Nanobody variants against a Halobacteria cupin

The target is a cupin from Halobacteria, or possibly one domain of it: MADSTEVDELVVTELSDTNSTAVEAGRTESVDLSDVSVTRATKEPEWGTDGDRGGAEPDYCQNAHDIYVVSGTLGLELDDGTRTEITAGCAATIPPGHSGWTVGDERLVYLEFDPSE

The starting nanobody, numbered sequentially along its chain, is: QVQLVETGGGLVQPGGSLRLSCAASGFTFSDYWMGWARQVPGKGLEWVSYISKKGTPYYQSSVKGRFTISRDNAKSTVYLQMNSLKPEDTAVYYCARYGGGQGGSRGDDGSDYWGQGTQVTVSS

A model of the two together, with the target as the first chain:
């Protein structure tokens, strides 16, 4: 991220005011701040589960993510077989080589932070 | 190669019903979540409903209880039954295919294909 110290104006925007886009097993809403984009992702209970994959092995995402879980629980498997759950109130950096799912019957809501442009 | 063809739109009075169909081809239909989005005049595209690979339906709050999504994997077709239609339901409705079975490998989770749309007009 180039020179975030040059922020020179207040930017306030509400995620609920952006058009949501339906995605696999849920939806996302994104806003741009000065140097970062904030995406709120909502993932339904079936997302990423064995039932959703029809018994196929998971495909592993090769992108890194910086996230904050707002509600629900994110299940996570790394390509070395490590499994963990990330609960509401936790922030995480997720390295490349992972597969995620919604744990249980509560929909998952998390924020993701990315450099703008 | 991937094609999604919506049919079933039209003009109806408030309180009326329509059934939209989306015939899919060029991919293994049962491997994908499918859904419907709509373009309301003067506004952006908004999601309406989506359905999981195994048939679990999900709805936007404004249509829940009035619209029913379903799929027929044998016919590679997704449907939207729209009952109790209101003027605010007026839009172009698009069928959408959502993300491949390899979520994450593409870097995007969004709709990767949609059709040409079918107009639904609810007017007294």

All structures and outcomes here come from computation, and none from experiment.

1. Does the substitution K54→H in the binder's CDR2 improve on the starting design? No, predicted binding declines. Histidine replaces a long, positive side chain with a shorter, mostly neutral ring. Neither design can be placed reliably on the target, so no contact explains the loss. The start remains the running best.

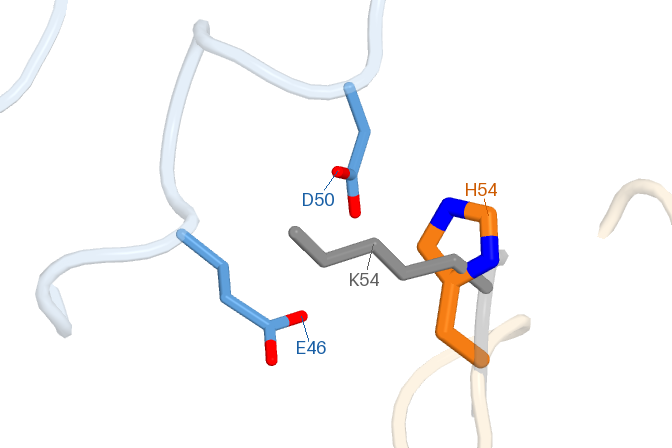
K54→H is shown near target E46 and D50, with the old side chain gray, the new one orange and target residues blue. Each close-up shows one of several predicted models, with close polar atoms joined by dashes; some don't hold up in repeat predictions, and the text doesn't count them.

2. Does K54→Y, at the same CDR2 position, raise binding? It doesn't; it is predicted to lower it. The binding geometry is again uncertain. Both histidine and tyrosine fall short of lysine, so its charge or flexibility may be useful, and K54 stays.

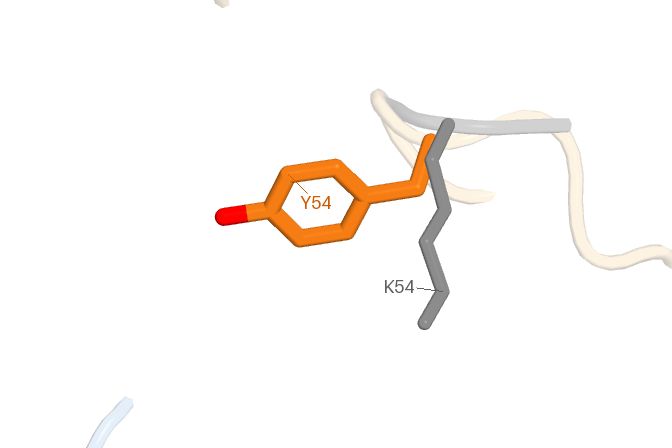
K54→Y is shown with the old binder laid onto the new pose and no target residue close enough to draw.

3. Is it true that the CDR2 variant Y58→G and the running best bind about equally? It is false; the variant is predicted to bind worse. Glycine removes an aromatic side chain and loosens the backbone. Either could matter, but neither design has a dependable pose from which to judge.

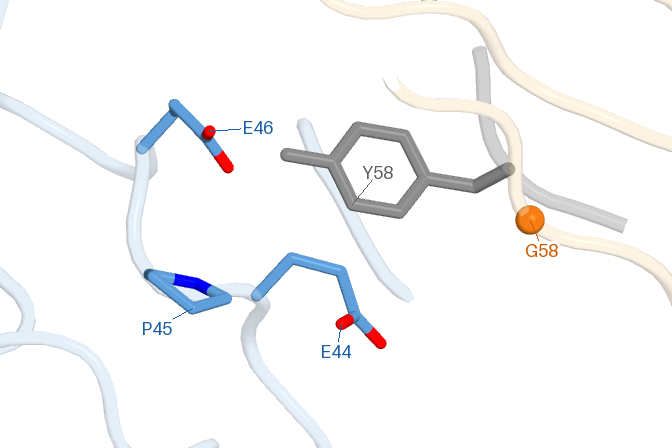
Y58→G is shown beside target E44, P45 and E46.

4. In which direction does W33→D in CDR1 shift affinity? Downward, according to the prediction. A broad aromatic ring gives way to a small acid, which plausibly leaves less surface for packing. With both poses unsettled, that inference rests on chemistry alone.

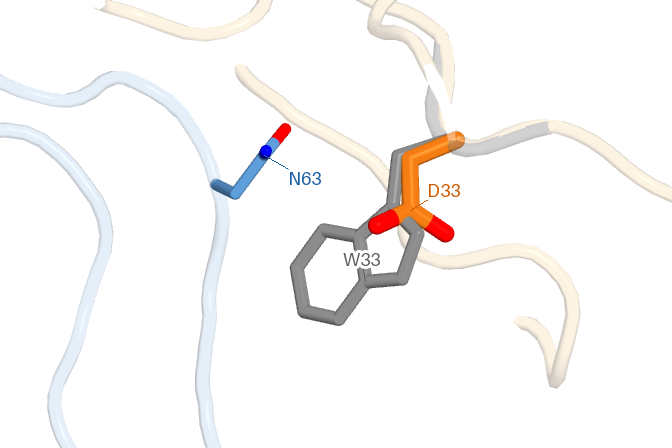
W33→D is shown near target N63, with the old binder laid onto the new pose.

5. If the running best acquires G107→D in CDR3, which way does binding move? Upward, the model predicts, and this variant becomes the running best. The binder now takes a defined position on the target. Its D107 lies close to target E112, a pairing of like charges that does not explain the gain. Perhaps replacing glycine steadies the loop, or a short polar side chain suits the surroundings.

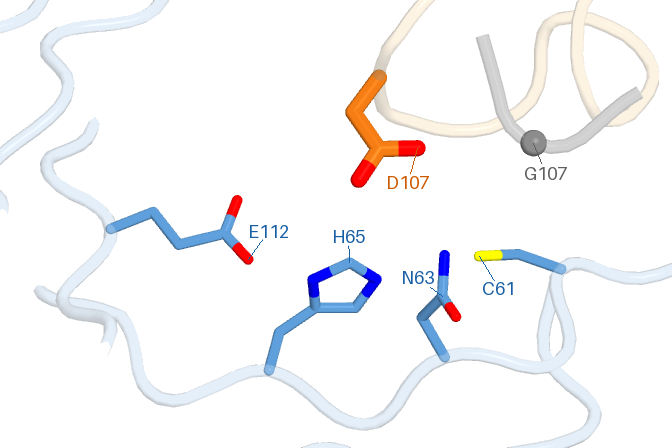
G107→D is shown among target C61, N63, H65 and E112, with the old binder laid onto the new pose.

6. Compared with the running best, does S52→I in CDR2 improve binding? No, predicted binding declines sharply. Binder S52 forms a hydrogen bond with target E46, whereas the variant has no reliable placement. Isoleucine lacks the hydroxyl and adds branched, nonpolar bulk, which probably sits poorly beside a carboxylate.

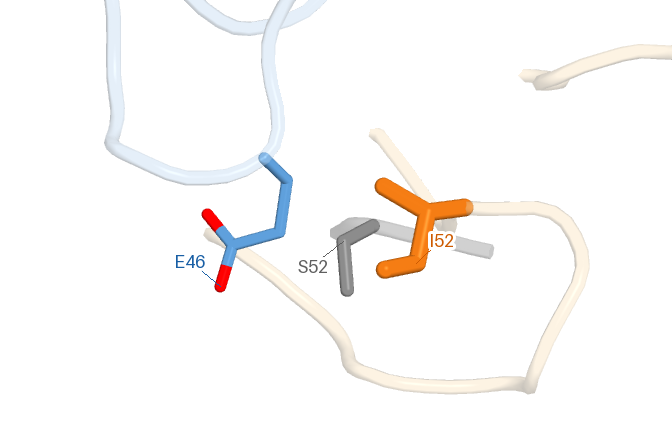
S52→I is shown next to target E46.

7. Do T56→K in CDR2 and Y98→R in CDR3 together raise binding? They don't; computed binding is far lower. In the running best, T56 hydrogen-bonds to target E46, and Y98 rests against target A22, V23 and E24. The variant no longer docks convincingly. Adding positive charge near these acids apparently fails to replace the existing fit, though the loss cannot be assigned to either substitution alone.

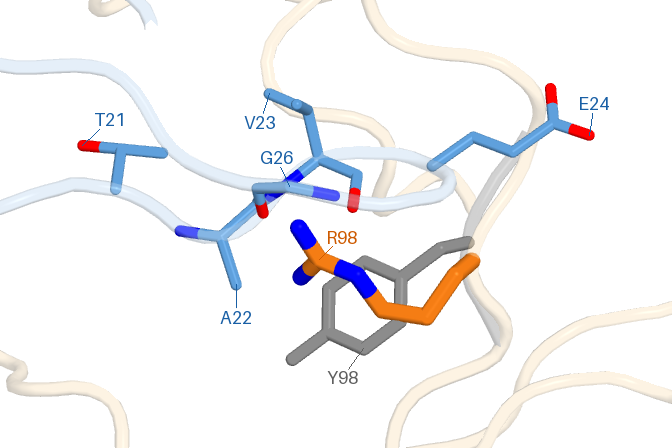
Y98→R is shown near target T21, A22, V23, E24 and G26, with the variant laid onto the earlier design's pose.

8. True or false: does Y50→E in CDR2 leave binding about equal? False; the variant is expected to bind far worse. Binder Y50 lies against target G26 and E44 and hydrogen-bonds to target R27 and E44. With glutamate, the pose becomes uncertain. An acid could in principle pair with R27, but it gives up the ring and may repel E44.

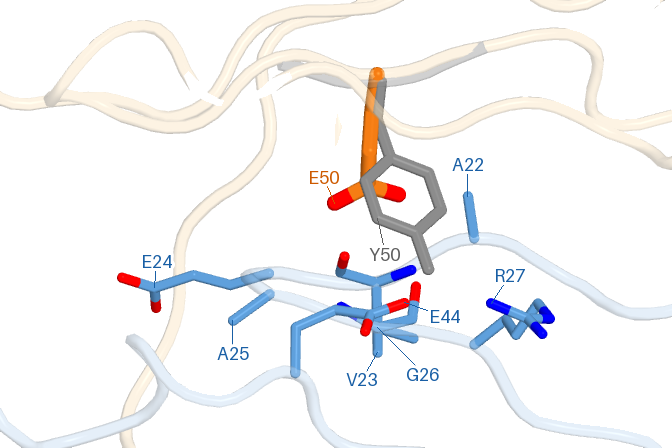
Y50→E is shown near target A22 through R27 and E44, with the variant laid onto the earlier design's pose.

9. Which way does R106→S in CDR3 shift affinity? Upward; predicted affinity rises, and the substitution joins D107 in the running best. Arginine leans against target H65, while serine makes a hydrogen bond to it. Elsewhere in the loop, binder Q102 gains packing with target D59, and binder G104 forms a backbone-to-backbone hydrogen bond with target G100. Removing the long, charged side chain may let the loop settle more closely.

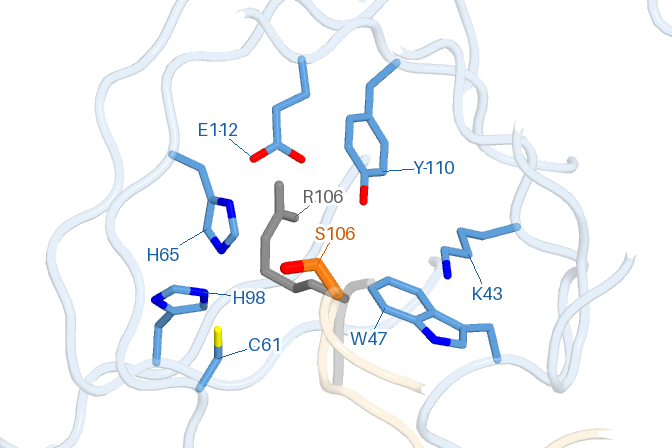
R106→S is shown among target K43, W47, C61, H65, H98, Y110 and E112.

10. If the running best takes on Y50→S in CDR2 and S105→T in CDR3, where does binding go? Steeply downward, by the prediction. Binder Y50 here packs against target A22, G26 and E44 and keeps its hydrogen bonds, while binder S105 only grazes target W47, D59 and C61. The variant cannot be positioned with confidence. Losing tyrosine looks the likelier cause, but this pair does not separate the effects.

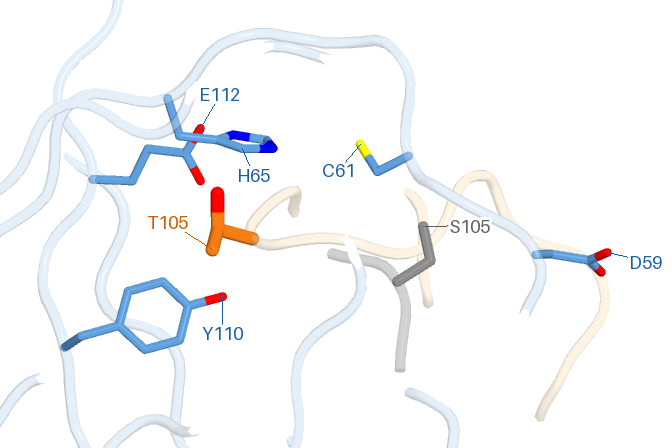
S105→T is shown near target D59, C61, H65, Y110 and E112, with the variant laid onto the earlier design's pose.

11. Does the Y50→N variant improve on the running best? No, modelled binding falls a long way, and no trustworthy pose remains. Asparagine is neutral and can form hydrogen bonds, yet it fares badly in this CDR2 position, as glutamate does. Charge alone therefore seems insufficient as an explanation. Both lack the ring and reach with which tyrosine spans target A22, G26, R27 and E44.

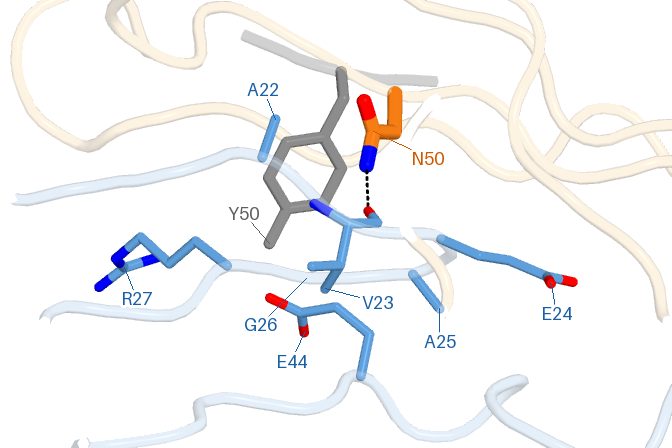
Y50→N is shown beside target A22 through R27 and E44.

12. Does S111→G in CDR3 raise binding? It doesn't; predicted binding is about flat. Serine and glycine each just brush target A22, so the hydroxyl seems to contribute little. Binder Q102 loses its packing with target D59 at no evident cost. The running best keeps S111.

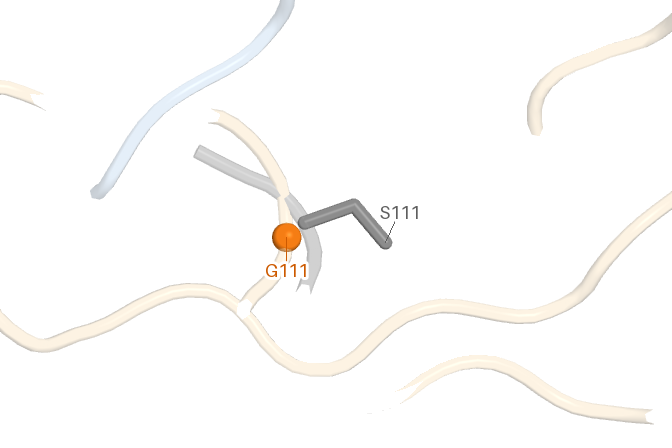
S111→G is shown with no target residue close enough to draw.

13. Is it true that a variant with G103→Y and S106→L, both in CDR3, binds about as well as the running best? It is false; the variant is predicted to bind better, and both substitutions are carried forward. Binder G103 only skims target E24, G48 and R53, whereas tyrosine lies against R53 and hydrogen-bonds to the backbone of target D52. At binder position 106, leucine trades serine's hydrogen bond for packing among the rings of target W47, H65 and Y110. Both changes plausibly bury more surface, but neither can be credited alone.

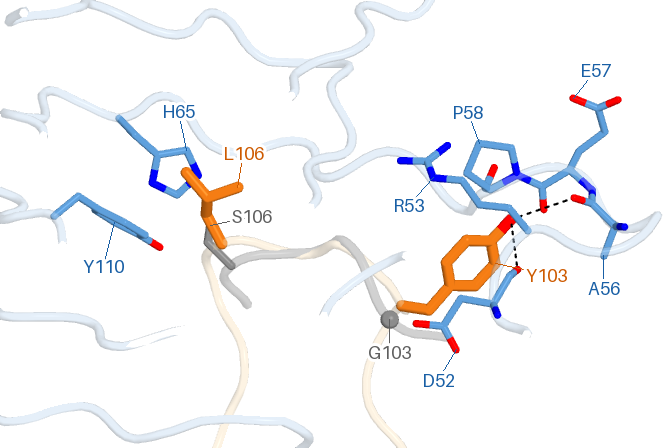
G103→Y and S106→L are shown with target D52, R53, A56, E57, P58, H65 and Y110.

14. In which direction does Y50→S, on its own in CDR2, shift affinity? Downward; computed affinity drops heavily. Serine keeps no stable contact where tyrosine engages target A22, G26, R27 and E44. Other contacts shift too. In the binder's framework, W47 loses its hydrogen bond to the backbone of target D17 and its packing with target S20, and meets target A22 instead. Binder K53 loses a salt bridge to target E24, binder E46 approaches the like-charged target D17, and binder Y58 gains packing with target P45. This suggests that Y50 helps hold the whole binder in register, and its loss could account for the earlier result with S105→T.

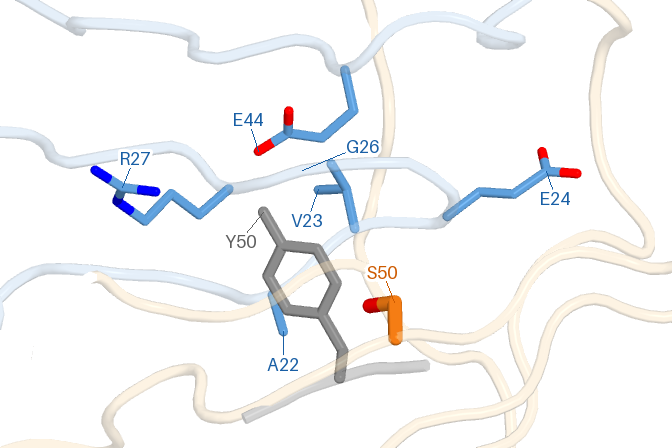
Y50→S is shown beside target A22, V23, E24, G26, R27 and E44.

15. If the running best acquires D107→N in CDR3, which way does binding move? Probably nowhere; the prediction is about level, and D107 stays. Aspartate packs against target C61 and N63 and hydrogen-bonds to N63. Asparagine preserves the interactions with N63 and removes the like-charge pairing with target E112, but loses the C61 contact. These effects may cancel, or the shared hydrogen bond may matter more than charge.

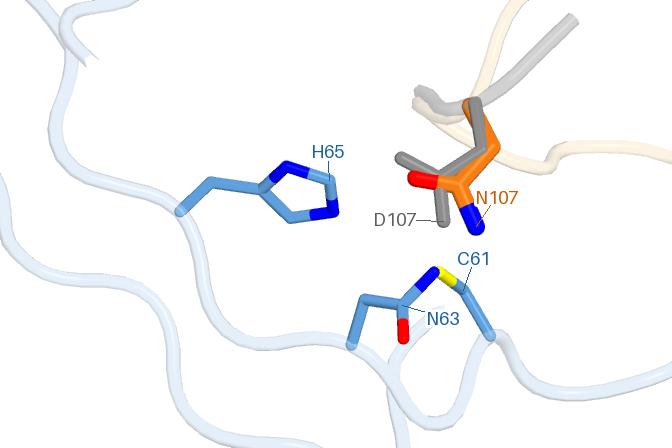
D107→N is shown with target C61, N63 and H65.

16. Compared with the running best, does W33→I in CDR1 improve binding? No, it is expected to be much weaker. Binder W33 spreads across target E24, A25, E44 and E46 and hydrogen-bonds to target D50. With isoleucine, the binder's placement is unresolved. Since aspartate also loses here, the site seems to need tryptophan's breadth and perhaps its ring NH, which neither replacement supplies.

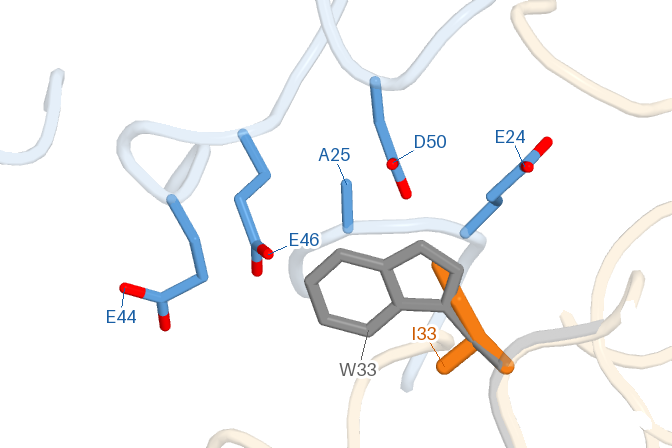
W33→I is shown near target E24, A25, E44, E46 and D50, with the variant laid onto the earlier design's pose.

17. Does G99→Y in CDR3 raise binding? It doesn't; it lowers predicted binding greatly. Despite its size, tyrosine makes only glancing contact with target E24, as glycine does. Binder W47 and T56 gain hydrogen bonds to target S20 and E46, respectively. However, binder W33 loses its hydrogen bond to target D50, and binder Y50 and Q102 lose their packing with target A22 and D59, respectively. Added bulk or lost backbone freedom probably disturbs the surrounding fit.

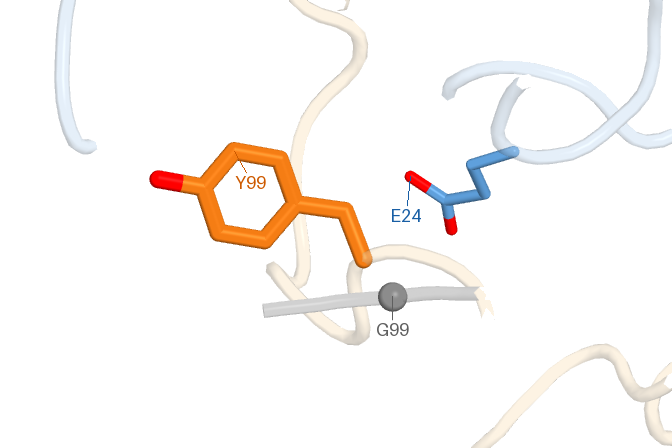
G99→Y is shown next to target E24.

The best design overall is variant 13, which differs from the start by G103→Y, R106→L and G107→D. It is predicted to bind far better than the start, with moderate confidence in the modelled interface. Its sequence is: QVQLVETGGGLVQPGGSLRLSCAASGFTFSDYWMGWARQVPGKGLEWVSYISKKGTPYYQSSVKGRFTISRDNAKSTVYLQMNSLKPEDTAVYYCARYGGGQYGSLDDDGSDYWGQGTQVTVSS

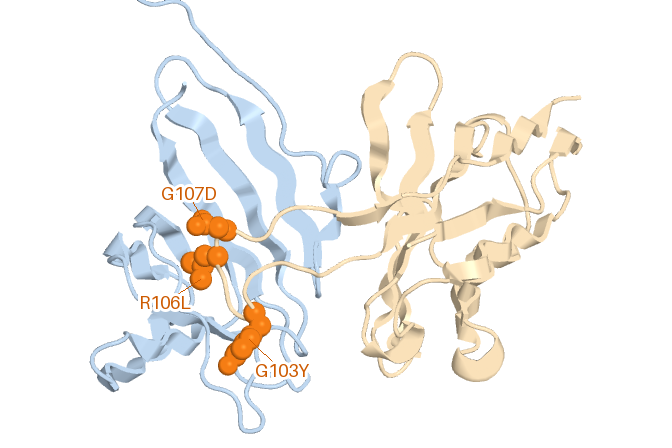
The whole complex is shown with the target pale blue, the binder pale orange and the side chains that differ from the start as orange spheres.

The predictions favor large aromatic side chains on the target's A22 to R27 stretch and its acidic loop around E44 and E46. Binder W33 and Y50 combine broad packing with hydrogen bonds there, and every replacement tried fares worse. Binder S52 offers a small hydroxyl to target E46, and binder Y58 rests on target E44 while hydrogen-bonding to that same E46. Binder Y98, K53 and W47 add further contacts, though none is tested alone.

In CDR3, the predictions favor Y103 against target R53 together with L106 among target W47, H65 and Y110. Binder position 107 suits a short side chain that hydrogen-bonds to target N63, whether aspartate or asparagine, while position 111 tolerates serine or glycine. The binder changes to avoid, on these predictions, are shrinking W33, Y50 or Y58, adding bulk at S52 or G99, exchanging K54 for histidine or tyrosine, and placing positive charges at 56 and 98 together, even though the target surface nearby is acidic.